# Improving a minibinder against the Vibrionales (3R)-hydroxymyristoyl-[acyl carrier protein] dehydratase, one replacement at a time

The target is (3R)-hydroxymyristoyl-[acyl carrier protein] dehydratase from Vibrionales, an enzyme of bacterial fatty acid synthesis. The binder is a 68-residue, strand-rich minibinder. Both the structures and the outcomes below are computed rather than measured, so experiments could tell a different story.

Target sequence: MSTKRKPTVLASQVDGHSATLQLRVDHDLLDFSGHFTHFPLLPGVTQIDWAMFYGQTLLQCPAAFKGMEVIKFQEPILPDAQVTLSLVWDESKAKLQFSYTSSRDGERVSHSSGKMKLGASSD

Starting design: QDYYEPKPTKQIADNEWISLLRLGNFVLVILYEEKEKDGKKVLDIDVKLYDKNGKVTDSAEAVVPLNQ

Predicted complex (target, then binder):
């Protein structure tokens, strides 16, 4: 029984306020449990959770969540998929943009994206 | 507080599921509904962000095909 709640990070690159992660979405992630028995899909909450986590750990984004906007879920992320998580921290606007993409037959597939407003933790 | 739930999604009807993520004083709620559209199975996805007072502050909708 898996207790895994993070993907396998195959590669990552950080350049200033941007990060790109190549992820393998392992089929044994606990997050797939019950989501859904007949058509397993990576939960949308998991995609947002990972974007927050890597934004904090790779880009030192502030931890306090202040809102989000422009949320899109377009194509499901399936077990064992390889996807790219792209993160851009706009310090002046205090927004973390994320997108999950992949390549299918040489074409870019957009899975999900959004912007999170982040701020300093309160005392 | 964060949600403690190792099961991010709960089934609430034969064709409906809900998942939640606590984000500070907000709660992100995603409702999934399997339905038929033009003879094909689709997953209807409704995303709502609730503030500490229970008001919706952002939302999104999507329809995703399920036939593979």
């Amino acid at each position: 029984m898996s207790t895994k709640r993070k993907p396998t990070v195959l590669a990552s690159q950080v350049d200033g306020h941007s990060a790109t992660l190549q992820l393998r979405v392992d089929h044994d992630l606990l997050d797939f449990s019950g989501h859904f028995t007949h058509f397993p899909l990576l939960p949308g909450v998991t995609q947002i959770d990972w974007a927050m986590f890597y934004g904090q750990t790779l880009l030192q984004c502030p931890a306090a969540f202040k809102g989000m906007e422009v949320i899109k879920f377009q194509e499901p992320i399936l077990p064992d998929a390889q996807v790219t998580l792209s993160l851009v921290w706009d310090e002046s606007k205090a927004k973390l943009q994320f997108s999950y993409t992949s390549s299918r037959d040489g074409e870019r597939v957009s899975h999900s994206s959004g912007k999170m407003k982040l701020g300093a933790s309160s005392d | 507080q964060d949600y403690y739930e190792p099961k991010p999604t709960k089934q609430i009807a034969d064709n409906e599921w809900i998942s939640l993520l606590r984000l500070g004083n907000f709660v992100l709620v995603i409702l999934y509904e399997e339905k038929e559209k033009d003879g094909k199975k689709v997953l209807d996805i409704d995303v709502k962000l609730y503030d500490k007072n229970g008001k919706v502050t952002d939302s999104a909708e999507a329809v995703v095909p399920l036939n593979q």

The starting design lays several strands across a largely greasy patch of the target. On strand 3, binder Trp17 sits against target Phe36 and Phe39, Leu21 against Val45, Ile48 and Asp49, and Leu23 against Phe65. On strand 4, binder Phe26 covers target Phe65 and Lys66, while Ile30 nestles against Gly44, Val45 and Phe73. Binder Tyr32 adds polar contacts, with hydrogen bonds to target His35 and to the backbone of Gly44. Strands 5 and 6 complete the surface, with binder Leu49 near Phe65, Gly67 and Met68 of the target.

Each variant is compared with the running best, which changes only when a variant is predicted to beat it.

## S19Y + D58I

With S19Y + D58I installed, the binder is predicted to prove inferior. In the starting design, Ser19 on strand 3 touches target Val45, and Asp58 on strand 6 lies against target Met68. The model doesn't place either new side chain reliably, so only the old contacts can guide us. One possible reason is size: tyrosine is far bulkier than serine and may crowd the space near Val45. The pair can't be separated here, and the starting design remains the running best.

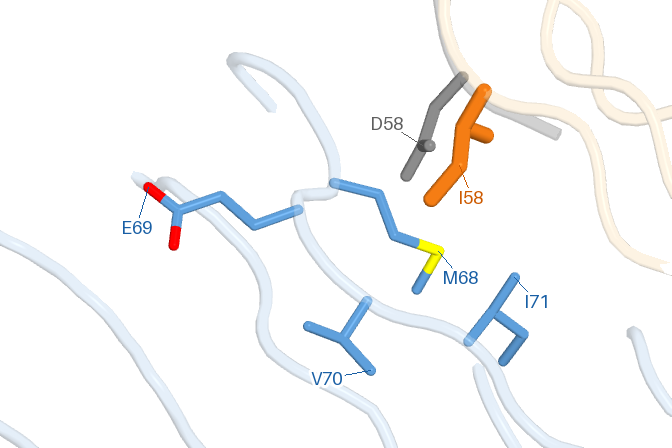
Close-up of D58I with target residues Met68, Glu69, Val70 and Ile71; the old side chain is gray, the new one orange and the target's residues blue. The close-ups each come from a single predicted structure, whose polar contacts are dashed; the text counts only contacts that most of the models share.

## S19Y + F26D

When you put S19Y + F26D into the binder, predicted affinity for the target falls sharply. Ser19 again starts out against target Val45, while Phe26 on strand 4 covers target Phe65 and Lys66. Neither replacement gets a trustworthy position. Aspartate is short and charged, so it probably can't replace the greasy surface that phenylalanine offers Phe65, even with the positive Lys66 nearby. S19Y may contribute to the loss too. Nothing is carried forward.

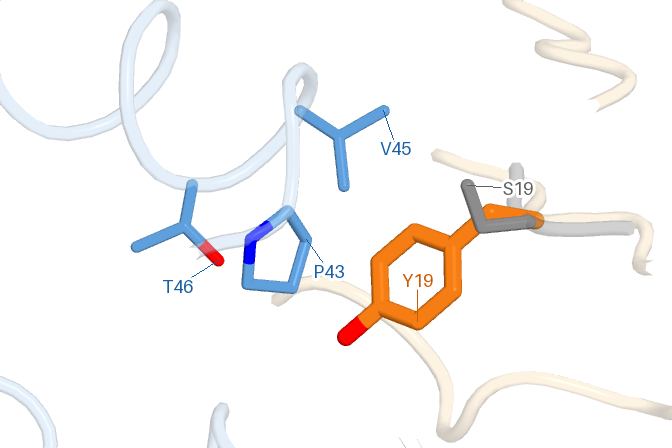
Close-up of S19Y with target residues Pro43, Val45 and Thr46.

## I30R + A60I

For the I30R + A60I variant, the predicted strength of binding shrinks by a large margin. Ile30, on strand 4, starts against target Gly44, Val45 and Phe73. Ala60, on strand 6, rests on target Ile71. The new side chains have no dependable placement, but a plausible reason is that arginine brings a long, charged group to a spot lined mostly by greasy residues. How much the larger isoleucine at 60 matters is unknown. The starting design stays in place.

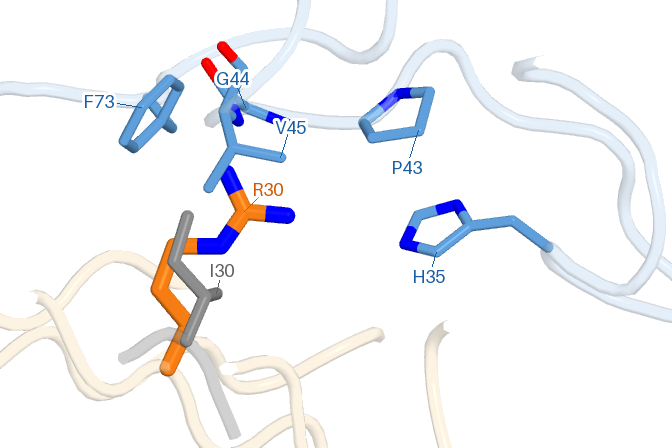
Close-up of I30R with target residues His35, Pro43, Gly44, Val45 and Phe73.

## W17M + F26M

The W17M + F26M variant is likely, by prediction, to bind the target less avidly than the running best. Before the change, Trp17 on strand 3 meets target Phe36 and Phe39, and Phe26 on strand 4 meets target Phe65 and Lys66. Where the methionines settle is uncertain. Methionine is greasy but has no ring, so the lost aromatic surface facing the target's phenylalanines may explain the drop. Either position could be responsible, and both keep their original residues.

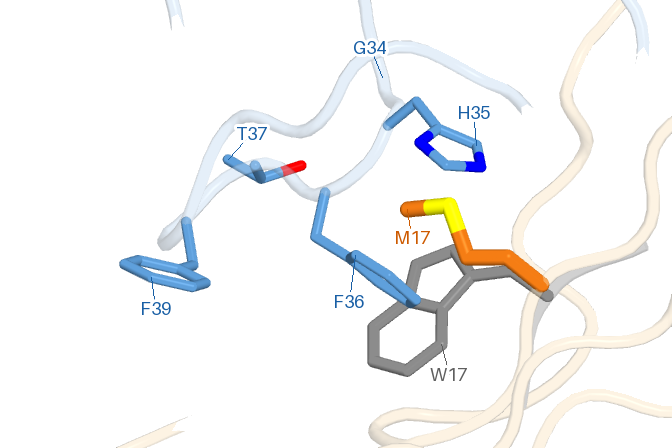
Close-up of W17M with target residues Gly34, His35, Phe36, Thr37 and Phe39.

## D58V

If D58V is applied to the binder, predicted binding goes up, and by a lot. Position 58 is on strand 6, where both the old aspartate and the new valine sit against target Met68. The contact partner is unchanged; the chemistry is not. Valine probably suits greasy Met68 better than a charged group does. Around it, binder Leu43 now reaches target Phe36, Ile45 reaches Phe73 and Val64 reaches Gln74, while Ala60 loses Ile71. Since this is a single replacement, the gain belongs to it. D58V is carried forward, and the design containing it is the new running best.

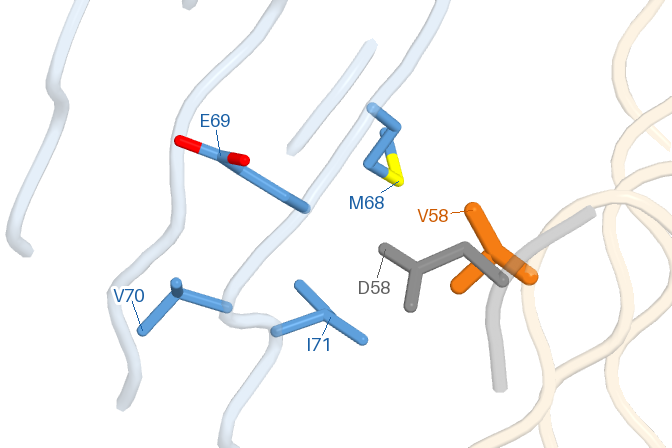
Close-up of D58V with target residues Met68, Glu69, Val70 and Ile71.

## Y4R + K41P

Taken alone, the Y4R + K41P variant may well bind the target more tightly than the running best, according to the model. Tyr4, on strand 1, has no lasting contact with the target. Arg4 comes lightly into reach of target Asp49, Met52, Gln56 and Ala63. A positive side chain near the negative Asp49 is a sensible source of attraction, though the contacts are slight. Position 41, on strand 5, touches nothing on the target before or after, so the contacts say nothing about what proline does. The two arrive together and neither can claim the credit. Both are carried forward.

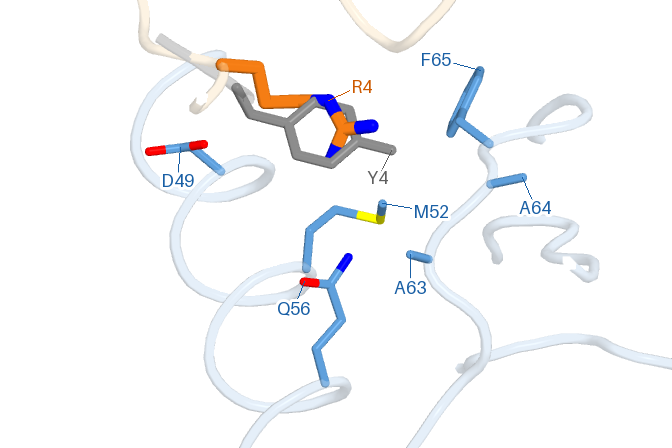
Close-up of Y4R with target residues Asp49, Met52, Gln56, Ala63, Ala64 and Phe65.

## F26M + I30Y

With F26M + I30Y installed, the binder is expected to be an inferior one. Met26 keeps its contact with target Phe65 but gives up Lys66. Tyr30 still meets Gly44, Val45 and Phe73, just as Ile30 did. Nearby, binder Val64 picks up target Phe73, while Leu21 loses Asp49 and Leu28 loses Val45. The loss of the aromatic ring at 26 may weaken the hold on Phe65, but the larger, more polar tyrosine at 30 could also be at fault. The running best is unchanged.

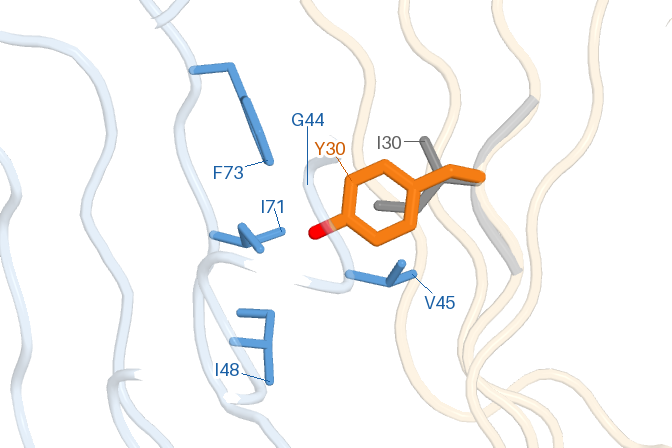
Close-up of I30Y with target residues Gly44, Val45, Ile48, Ile71 and Phe73.

## W17Y

When you put W17Y into the binder, predicted affinity for the target falls. In the running best, Trp17 on strand 3 rests on target Phe36, and Tyr17 does the same. Elsewhere, binder Val47 gains target Ile71 and Leu28 loses Met68. With the main contact intact, the list of partners explains little. Tyrosine does have a smaller aromatic surface than tryptophan, which may make the same contact weaker. Because this replacement stands alone, the drop can be assigned to it, and Trp17 stays.

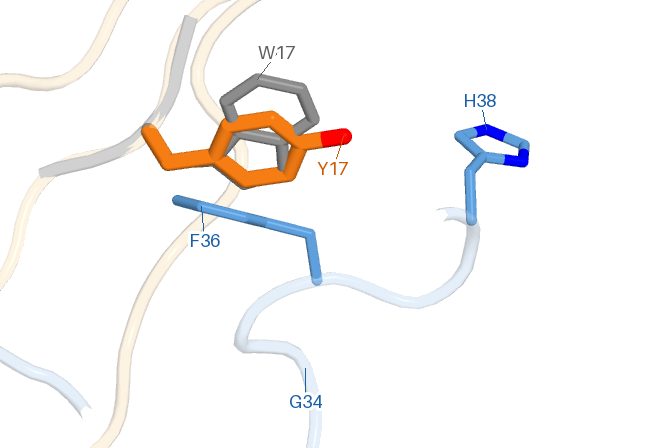
Close-up of W17Y with target residues Gly34, Phe36 and His38.

## P6V + A62Y

For the P6V + A62Y variant, the predicted strength of binding grows. Pro6, on strand 1, touches target Val45 and Asp49; Val6 keeps only Asp49. Ala62, on strand 6, touches target Phe73, whereas Tyr62 spans Ile71, Lys72 and Phe73 and its side chain hydrogen-bonds to the backbone of Ile71. Binder Arg4 also gains a hydrogen bond to target Gln56, Phe26 gains Gly67 and Val47 gains Ile71. In exchange, binder Leu28 lets go of target Val45, Ile48 and Met68. The broader reach of tyrosine over alanine is a likely reason for the gain, but P6V came with it and its share is unknown. Both join the running best.

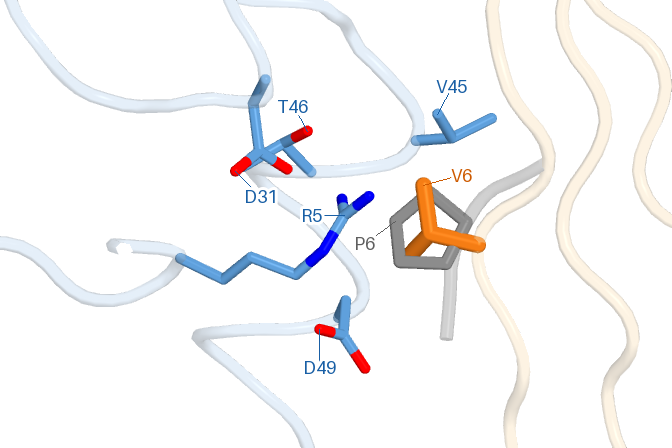
Close-up of P6V with target residues Arg5, Asp31, Val45, Thr46 and Asp49.

## R4F + V64I

The R4F + V64I variant is likely to bind the target less avidly than the running best, the model suggests. By now Arg4 forms a salt bridge with target Asp49, hydrogen-bonds to Gln56 and lies against Met52. Phe4 keeps Met52 and adds Phe65, but it can't form the salt bridge. On strand 6, Ile64 holds the same target residues as Val64 did, Gln74 and Pro76. Binder Leu28 gains Ile48, and Thr9 loses Gly34. Loss of the charge pairing with Asp49 is the most natural explanation, though V64I isn't excluded. Arg4 and Val64 remain.

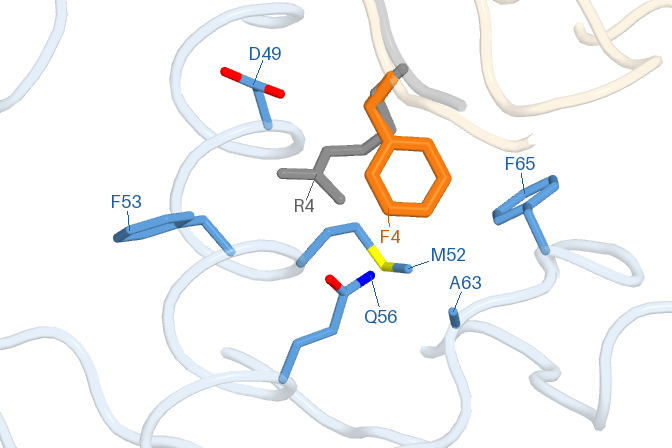
Close-up of R4F with target residues Asp49, Met52, Phe53, Gln56, Ala63 and Phe65.

## L23Q + L49F

If L23Q + L49F is applied to the binder, binding is predicted to go down. Leu23, on strand 3, sits against target Phe65. Gln23 swaps that for hydrogen bonds from its side chain to the backbone of Ala63 and Phe65, plus contact with Ala64. On strand 5, Phe49 keeps Leu49's contacts with target Phe65 and Met68 and adds Gly67. There are changes farther off as well, including the loss of Arg4's hydrogen bond to Gln56. Polar glutamine may be a poor trade for leucine beside greasy Phe65, even with new hydrogen bonds. L49F may also play a part, so the blame isn't settled. Both leucines are retained.

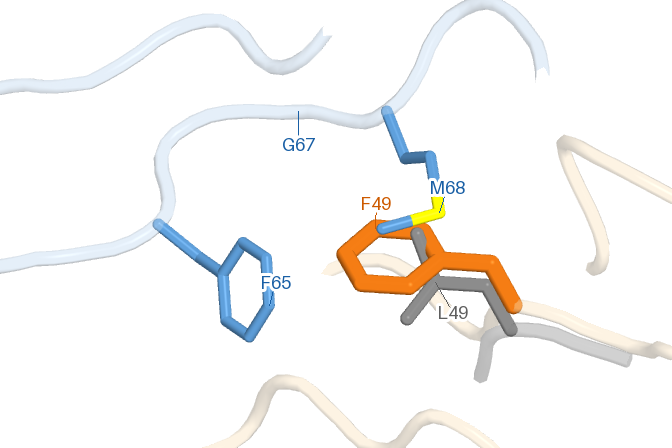
Close-up of L49F with target residues Phe65, Gly67 and Met68.

## P65Y + Q68S

Taken alone, the P65Y + Q68S variant may well bind the target as tightly as the running best, at least in prediction. Pro65, on strand 6, only grazes target Pro76, and so does Tyr65. Gln68, in the loop at the binder's end, lightly meets target Glu75 and Arg104, while the shorter Ser68 reaches only Glu75. Contacts this slight probably contribute little, which would fit the flat result. With no predicted gain, the running best keeps Pro65 and Gln68.

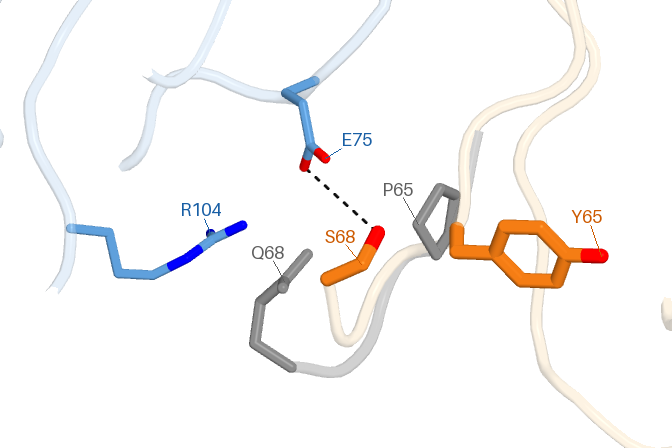
Close-up of P65Y and Q68S with target residues Glu75 and Arg104.

## F26E + Y32N

With F26E + Y32N installed, the binder is predicted to be an equivalent one. That is puzzling on contacts alone. Glu26 still touches target Phe65 but loses Lys66 and Gly67. Asn32 keeps target Phe36 but loses His35 altogether, along with the hydrogen bonds to His35 and to the backbone of Gly44. Some neighbors shift in return: binder Leu23 gains Met52 and Leu28 gains Met68, while Arg4 loses its hydrogen bond to Gln56. The contacts don't show why these losses cost so little, and the pair could hide opposing effects. Phe26 and Tyr32 stay in the running best.

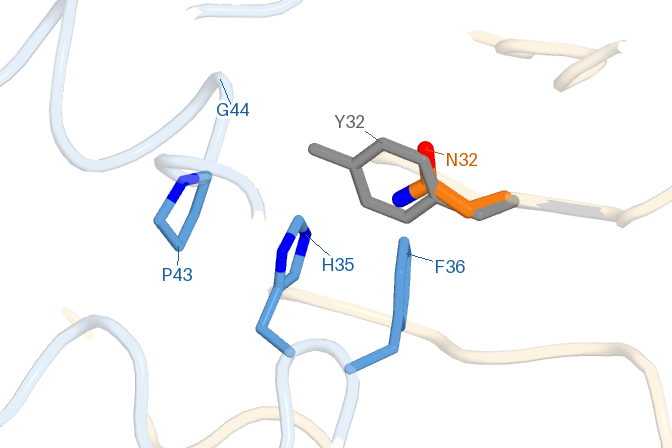
Close-up of Y32N with target residues His35, Phe36, Pro43 and Gly44.

## L23T

When you put L23T into the binder, affinity for the target is predicted to fall. Both Leu23 and Thr23 lie against target Phe65, so the partner is the same. Threonine is smaller and more polar, and probably covers that aromatic ring less well. Binder Arg4 also loses its hydrogen bond to target Gln56. No other replacement is involved, so the drop belongs to this one, and Leu23 is kept.

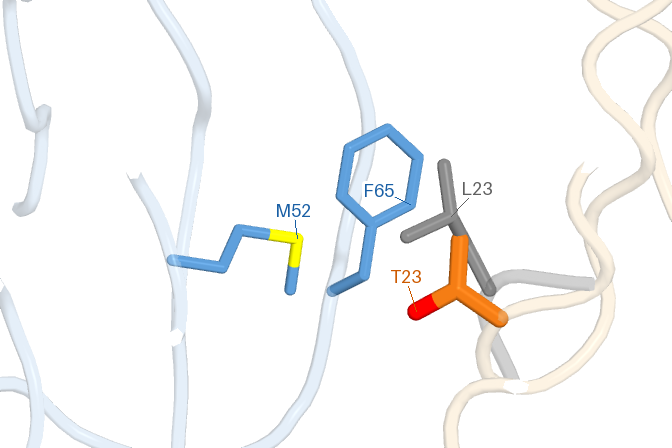
Close-up of L23T with target residues Met52 and Phe65.

## L43A

For the L43A variant, the strength of binding shrinks in the prediction. Leu43, on strand 5, rests on target Phe36. Ala43 has no lasting contact with the target, and binder Trp17 loses His38 too. Alanine is probably too short to fill the space leucine occupied. This is another single replacement, so the result points directly to position 43. The leucine stays.

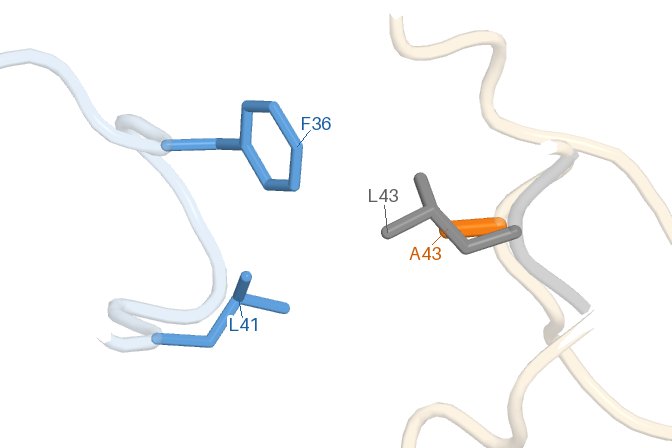
Close-up of L43A with target residues Phe36 and Leu41.

## L21E

The L21E variant is likely to bind the target far less avidly than the running best, according to the model. Leu21, on strand 3, sits against target Val45 and Ile48. Glu21 keeps Val45, loses Ile48 and brings a negative charge close to the negative Asp49. Repulsion between the two, together with the lost greasy contact, is the likely cause. Binder Arg4 also loses Met52 and Gln56, and Val6 loses Asp49. Leu21 remains in the running best.

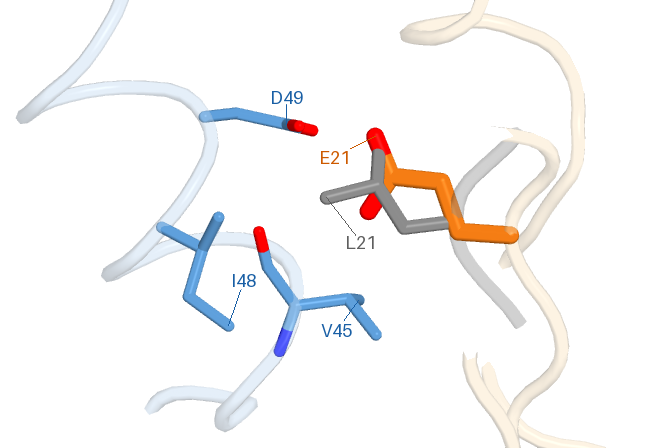
Close-up of L21E with target residues Val45, Ile48 and Asp49.

## The best design overall

The best design is the one that carries Y4R + P6V + K41P + D58V + A62Y. It is predicted to bind far better than the starting design.

Best design: QDYREVKPTKQIADNEWISLLRLGNFVLVILYEEKEKDGKPVLDIDVKLYDKNGKVTVSAEYVVPLNQ

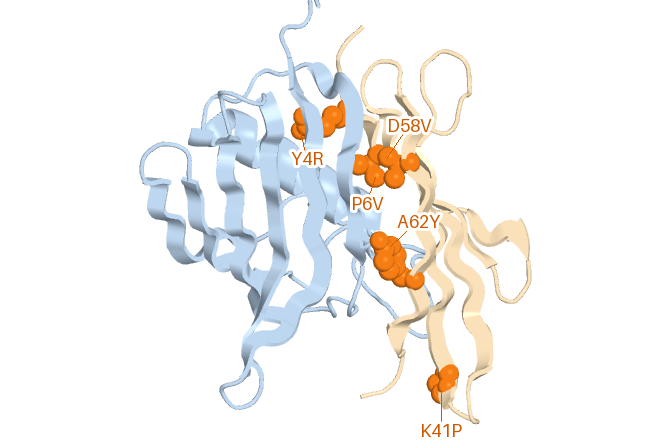
The whole final complex, with the target in pale blue, the binder in pale orange and the side chains that differ from the starting design as orange spheres.

## What this target wants from a binder

The predictions favor a greasy core with charge placed only where the target can answer it. The clearest lessons come from single replacements. Position 21 wants a leucine against target Val45 and Ile48, and a negative charge there, close to Asp49, is the thing to avoid. Position 23 wants leucine against Phe65, since threonine does worse. Position 43 wants a side chain long enough to reach Phe36, which alanine is not. Position 17 favors tryptophan over tyrosine. Position 58 favors valine over aspartate beside Met68.

Other lessons are less certain because edits came together. Arginine at 4 looks well matched to target Asp49, and tyrosine at 62 to the Ile71 to Phe73 stretch, but each arrived with a partner. At 30, keeping isoleucine is the cautious choice, as the variants with arginine or tyrosine there both lost ground. Tyrosine at 19 appeared only in weaker variants, so a small residue looks safer.

Position 26 is less clear. Variants with aspartate or methionine did worse, yet glutamate, paired with Y32N, held level. That same pair leaves the value of Tyr32's hydrogen bonds open. Positions 65 and 68, at the edge, seem to tolerate change and offer little to gain from the replacements tried.